# A minibinder against an AraC/XylS-type helix-turn-helix protein

The binder covers a mostly helical surface of an HTH AraC/XylS-type domain-containing protein from Streptomyces. Hydrophobic side chains lie among charged ones, and loops border the site.

Target sequence: MARPGGQSQFSARLTAKRADDSAVRRVMDAVTGDPAADHDLGSLARSAGLSTRHLGRLFRSRLGMTPGQYVEAVRTEAAQVLLEGSGHSIEEVARLAGFGSSETLRRVFQHRLGIAPTTYRARFRSTVTAPSPS

Starting binder: SVLEYFILQREGLSLFRRVLRERGYEAAREALERFLEEIRRRYGEEAYEWMRDYFERFFRNLQ

Predicted complex (target, then binder):
């Protein structure tokens, strides 16, 4: 059978039995721990103890994306949650999600999602709504 | 692997956002707690703790 031992084997693999990519994991944790920090390639490589070329190769081979694309994805997901579930201004969303400015947030949203952050909010904001019964 | 970890993070956030849109923030947090308990049952305590820590950081950073 393809999966003898079942879910216990997957748990061992997920929990640390084979963290072959400890450097990649350290970078992922650093980015998710503080999305707003400067995460340029040099800073990420230094935090992992690697050259920039080596970090880039590991991210491509293990995640299929560049470190910069990973940072952008983390920030985009944070912004999507804020736009869908809060009343923060676009500027506050950009700061909290780690884009630094609303101009950067707008550019990334246009590139990744094809729409502006205000349009995203209008389309996807929670319909049940935490904002207000009024 | 780090890819599997990344995939589970994305699945949890995708679930959270869908429930948030349809049922609101409290329901979305409850759905995420159930997702984390499913992770615990299917993958064990260590996987649960990794995912819980990720979501705690994620939401802390949004405050």
């Amino acid at each position: 059978m393809a999966r003898p031992g079942g879910q216990s084997q997957f748990s061992a693999r997920l929990t640390a039995k084979r963290a072959d990519d400890s450097a990649v994991r350290r970078v992922m944790d650093a980015v998710t721990g503080d999305p707003a920090a400067d995460h340029d390639l040099g800073s990420l490589a230094r935090s992992a103890g690697l050259s920039t070329r080596h970090l880039g190769r590991l991210f491509r081979s293990r995640l299929g994306m560049t470190p910069g694309q990973y940072v952008e994805a983390v920030r985009t997901e944070a912004a999507q949650v804020l736009l869908e579930g809060s009343g923060h201004s676009i500027e506050e969303v950009a700061r909290l999600a780690g884009f630094g400015s609303s101009e950067t947030l707008r550019r990334v949203f246009q590139h990744r999602l094809g729409i502006a952050p205000t349009t995203y909010r209008a389309r996807f904001r929670s319909t049940v709504t935490a904002p207000s019964p009024s | 692997s780090v890819l599997e970890y990344f995939i589970l993070q994305r699945e949890g956030l995708s679930l959270f956002r869908r429930v948030l849109r349809e049922r609101g923030y409290e329901a979305a947090r409850e759905a995420l707690e159930r997702f984390l308990e499913e992770i615990r049952r299917r993958y064990g305590e260590e996987a649960y703790e990794w995912m819980r820590d990720y979501f705690e950081r994620f939401f802390r950073n949004l405050q």

Binder helix 1 runs from target D21 and R25, past Y70 and V81, to the loop around T127. Helix 3 lies alongside, over target D29, T32 and A78. All structures and outcomes here come from computation, and none was measured. Each round mutates the current lead, the best design so far.

## Helix 3 and the edge around target D29

Round 1 makes D53R, where the aspartate has no lasting target contact. The binder with D53R is a weaker predicted hit than the start. R53 only grazes target D29, while binder R57 loses its salt bridge there, so the two arginines may get in each other's way.

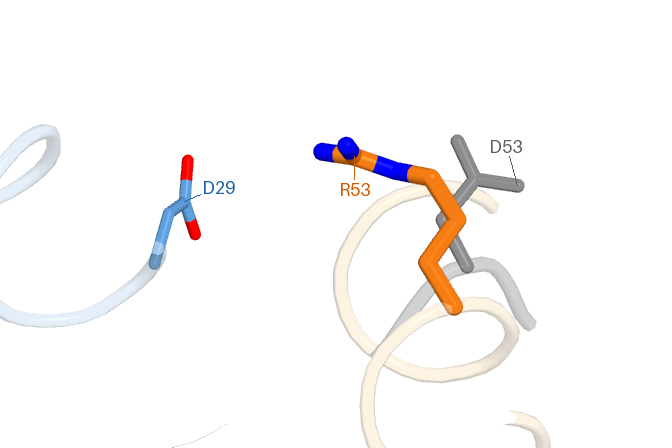
D53R beside target D29, with the old side chain gray, the new one orange and target residues blue. Only one of the repeated predictions is pictured each time, with dashes for its possible hydrogen bonds; a bond that most other predictions lack is treated as absent in the text.

Round 2, N61Y, replaces an asparagine that hydrogen-bonds to the backbone of target T32 and G33 and rests on P35. With this mutation, predicted binding is compromised. The tyrosine lies against target L82 and L96 instead, where its large ring apparently fails to repay the lost bonds.

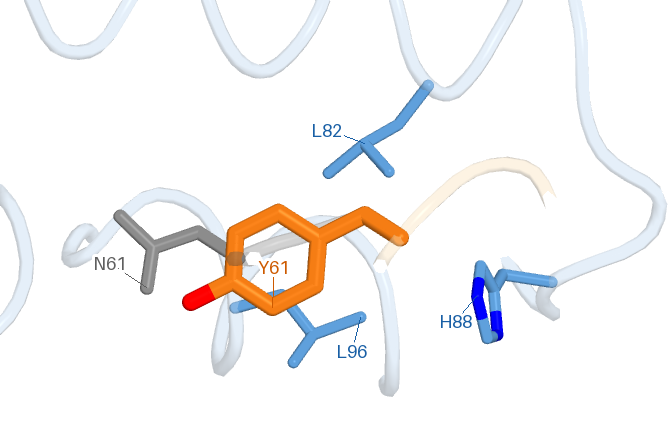
N61Y with target L82, H88 and L96, the old binder overlaid on the new pose.

Round 3 pairs I7Q, which changes a residue without steady contacts, with R57M. The arginine salt-bridges target D29 and hydrogen-bonds to T32. The pair is predicted to improve binding and becomes the current lead. M57 lies across target D29, T32 and G33, while Q7 stays unengaged. Methionine packing is the plausible cause, though neither mutation is tested alone.

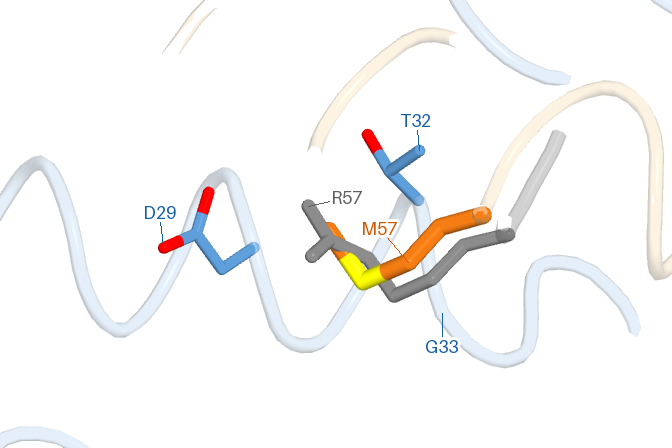
R57M against target D29, T32 and G33.

## The surfaces around target V81 and R25

Round 4 makes R17I. This arginine salt-bridges target E77 and E84 and lies along Q80 and V81. My read is a large loss in predicted affinity. The mutant cannot be placed reliably, but a short, uncharged isoleucine presumably cannot replace a side chain linking two carboxylates.

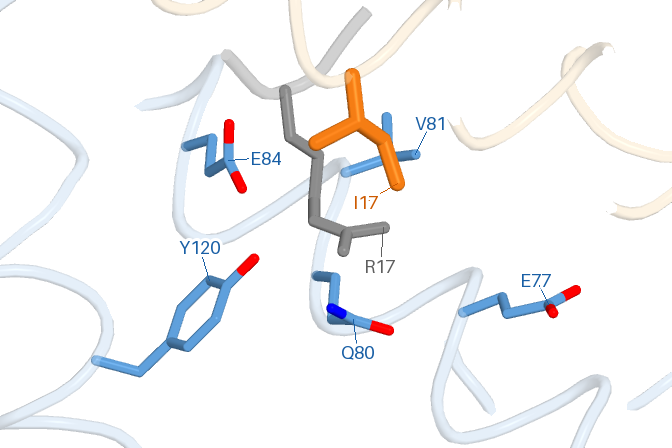
R17I with target E77, Q80, V81, E84 and Y120.

Round 5, W50M, changes a tryptophan that covers target R25 and M28 and hydrogen-bonds to D29. Bearing W50M, the binder is expected to bind more strongly, and the mutation is kept. M50 retains only R25, but binder V2 now meets R25, and Y5 meets both R25 and M28. The slimmer side chain may let helix 1 settle in.

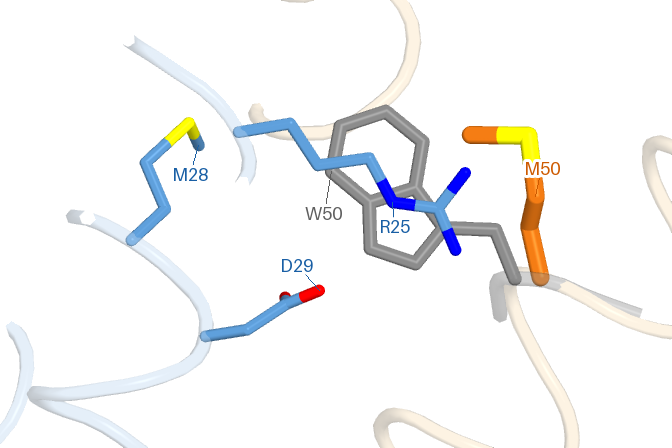
W50M beside target R25, M28 and D29.

Round 6 combines L13G and L62H. Binder L13 rests on target E77, and L62 on A78, V81 and L82. The combination is a large predicted setback. G13 scarcely reaches E77, and H62 leaves the hydrophobic patch to brush target G85 and S86. Histidine is probably too polar for that patch.

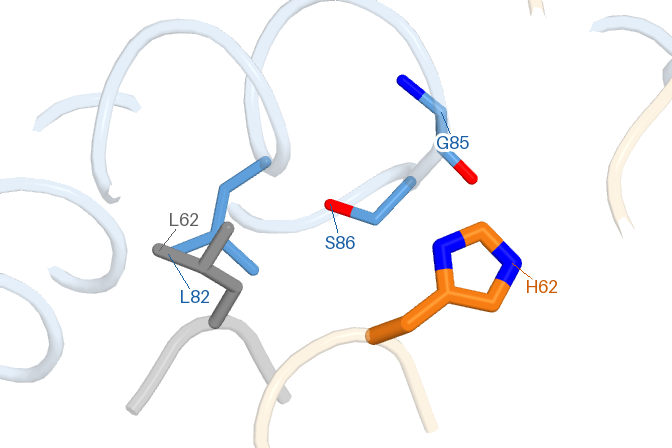
L62H with target L82, G85 and S86, the old binder overlaid on the new pose.

## Along target Y70 and E77

Round 7 brings Q9Y, R60Q and Q63M. Binder Q9 hydrogen-bonds to target Y70, while R60 and Q63 skim G33 and L96, respectively. This binder is a far weaker predicted hit than the current lead. None of the new residues makes firm contact, and binder R17 loses its bridge to E77. Losing the Y70 bond may contribute too.

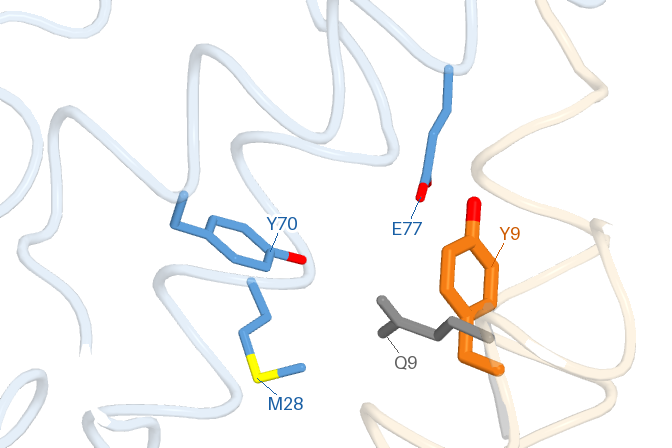
Q9Y with target M28, Y70 and E77.

Round 8 makes L3Q, Q9K and M50D. Binder L3 brushes target R62 and L63, Q9 bonds to Y70, and M50 leans on R25. With these mutations, modelled binding is badly compromised. K9 and D50 gain salt bridges to target D29 and R25, respectively, but D50 also sits near the negative D29. Repulsion and lost contacts may outweigh the new pairs.

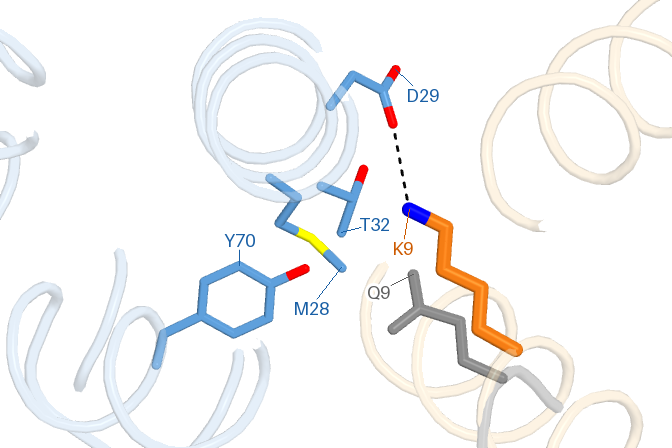
Q9K with target M28, D29, T32 and Y70.

Round 9 tries R10L, F16A and R23Y. Only the phenylalanine has a steady partner, target V81. The set is predicted to impair binding severely. A16 no longer reaches the target, and L10 and Y23 merely graze E77 and V128. I suspect the uncovering of V81, though F16A is not isolated.

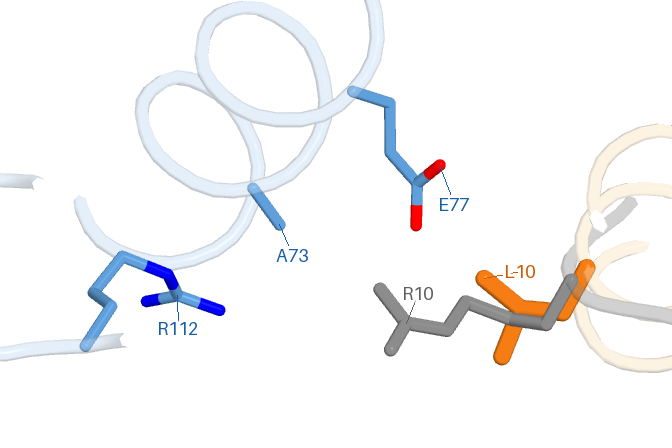
R10L with target A73, E77 and R112.

Round 10 makes L13G alone, removing the leucine over target E77. I read this as a loss in predicted affinity. Glycine hardly meets E77, and binder F58 slips off A78, suggesting looser packing in this background. The drop is smaller than in round 6, which implies that L62H adds harm there.

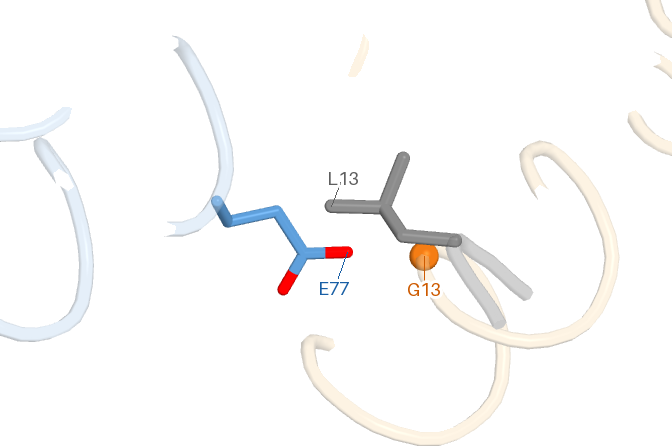
L13G beside target E77.

## The target's C-terminal segment

Round 11 combines F6V and R21Y. Binder F6 sits among target M28, L63, M65 and Y70, and R21 rests on F124. Bearing both, the binder is expected to bind much less strongly. Y21 keeps F124, but V6 loses M65 and Y70, and binder V2 lifts off V24 and R25. Valine may be too small, although either mutation could contribute.

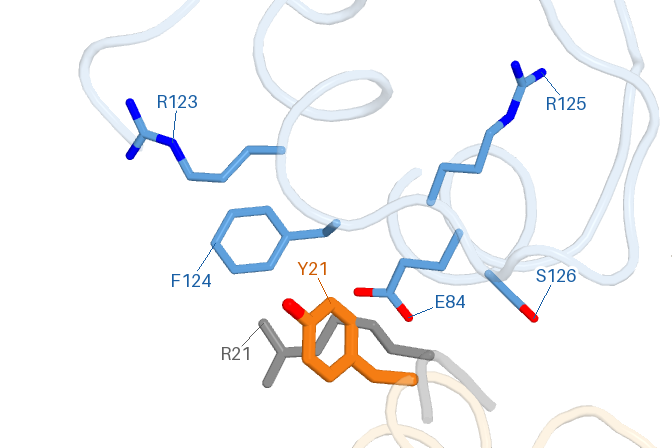
R21Y with target E84, R123, F124, R125 and S126.

Round 12 makes R10Y, L13F and R21K. Binder R10 has no stable partner, L13 contacts target E77, and R21 contacts F124. In the prediction, this is a major setback. Y10 stays free, F13 keeps E77, and K21 holds F124 while hydrogen-bonding to T127. Binder R17, however, loses its salt bridge to E84, a possible cause.

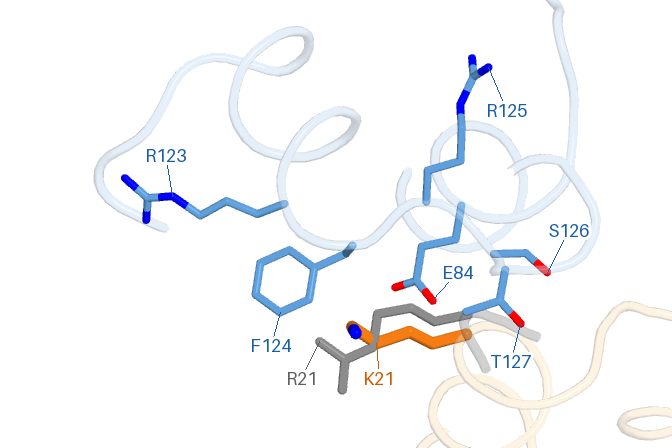
R21K with target E84 and R123 through T127.

## Helix 3 across target T32 and A78

Round 13, F58L, changes the ring covering target E77, A78 and V81. The binder with F58L is a far weaker predicted hit. Leucine just grazes A78, and binder Q9 and R17 lose their bonds to Y70 and E77. The ring's broad surface seems to help seat both helices.

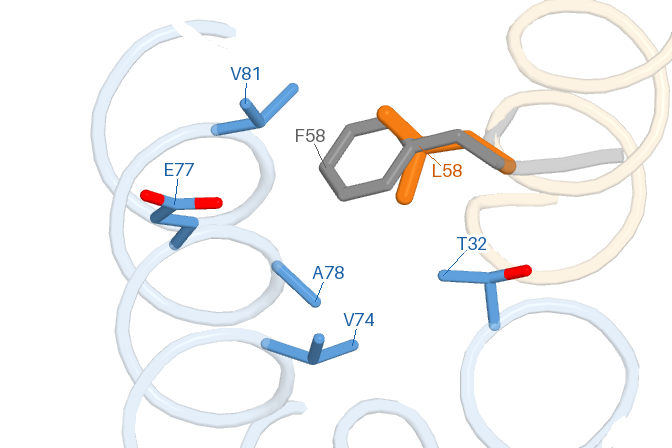
F58L with target T32, V74, E77, A78 and V81.

Round 14 combines L13G, D53R and N61L. Binder L13 lies on target E77, D53 is unengaged, and N61 touches P35 and bonds to the T32 and G33 backbone. With all three, predicted binding improves, and this becomes the current lead. The pose shifts: R53 salt-bridges target D29, L61 settles on A78 and L82, and binder E46 pairs with R25, while G13 only skims E77.

L13G and D53R each fared worse alone, so context matters. Perhaps R53 can claim D29 now that R57 is gone, leucine suits the hydrophobic patch, and glycine leaves room for the shift.

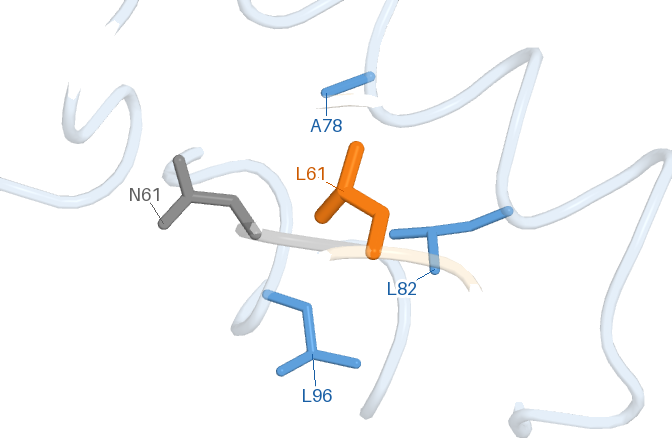
N61L with target A78, L82 and L96, the old binder overlaid on the new pose.

Round 15 tries L3Q, E22K and Y54F. Binder L3 skims target R62 and L63, and E22 skims T127 and V128. Y54 contacts T32 and V74 and hydrogen-bonds to E77. The set makes no real difference to predicted binding and is not kept. F54 retains only T32 and K22 brushes V128, while a new bond from Q3 to the R62 backbone may compensate.

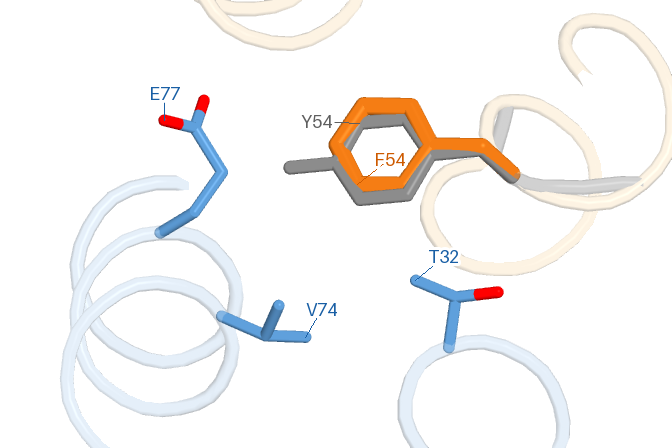
Y54F with target T32, V74 and E77.

## The N-terminal turns of helix 1

Round 16, Y5N, replaces a tyrosine lying against target R25. My read is no real difference in predicted affinity, so the current lead stays. N5 hydrogen-bonds to R25, perhaps offsetting that arginine's lost bridge with binder E46.

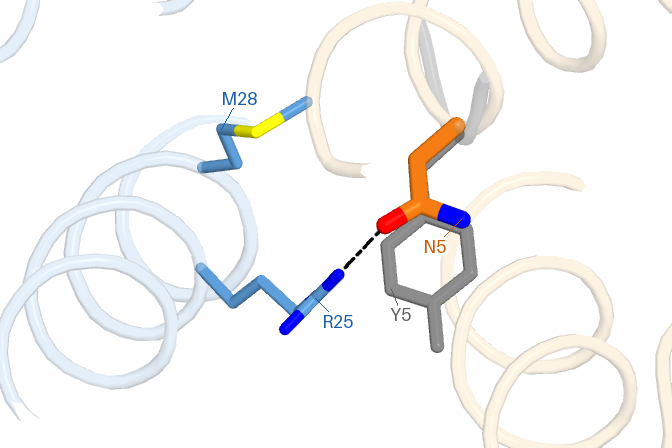
Y5N beside target R25 and M28.

Round 17, F6Y, adds a hydroxyl to the ring resting on target M65 and Y70. It is predicted to be a wash and is not carried forward. Tyrosine keeps both contacts, suggesting that the ring does the work.

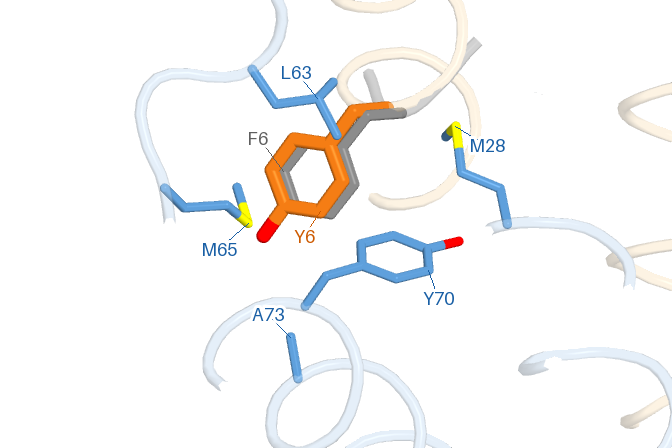
F6Y with target M28, L63, M65, Y70 and A73.

## The whole interface

The best design comes from round 14 and carries I7Q, L13G, W50M, D53R, R57M and N61L. It is predicted to be far better than the start, with a confidently modelled interface.

Final binder: SVLEYFQLQREGGSLFRRVLRERGYEAAREALERFLEEIRRRYGEEAYEMMRRYFEMFFRLLQ

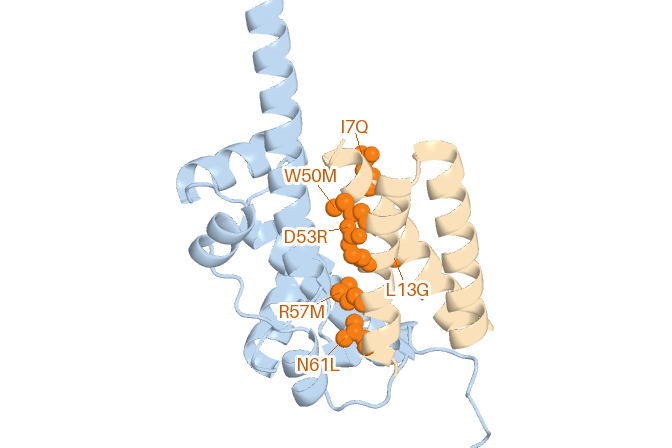
The final complex, target pale blue and binder pale orange, with side chains that differ from the start as orange spheres.

The predictions favor a hydrophobic center over target A78, V81 and L82, built from phenylalanines at binder positions 16 and 58 and leucines at 61 and 62. They favor arginine at 17 to span target E77 and E84, an aromatic ring at 6 against M65 and Y70, and flexible methionines at 50 and 57. At the edges, binder V2 covers target V24, L20 and R21 hold the C-terminal loop, and R53 and E46 pair with D29 and R25 in the shifted pose.

They disfavor shrinking binder residues 17 or 58 and, on evidence from combined mutations, small residues at 6 or 16, histidine at 62 and aspartate at 50. Glycine at 13 and arginine at 53 are favored only in combination, alongside leucine at 61.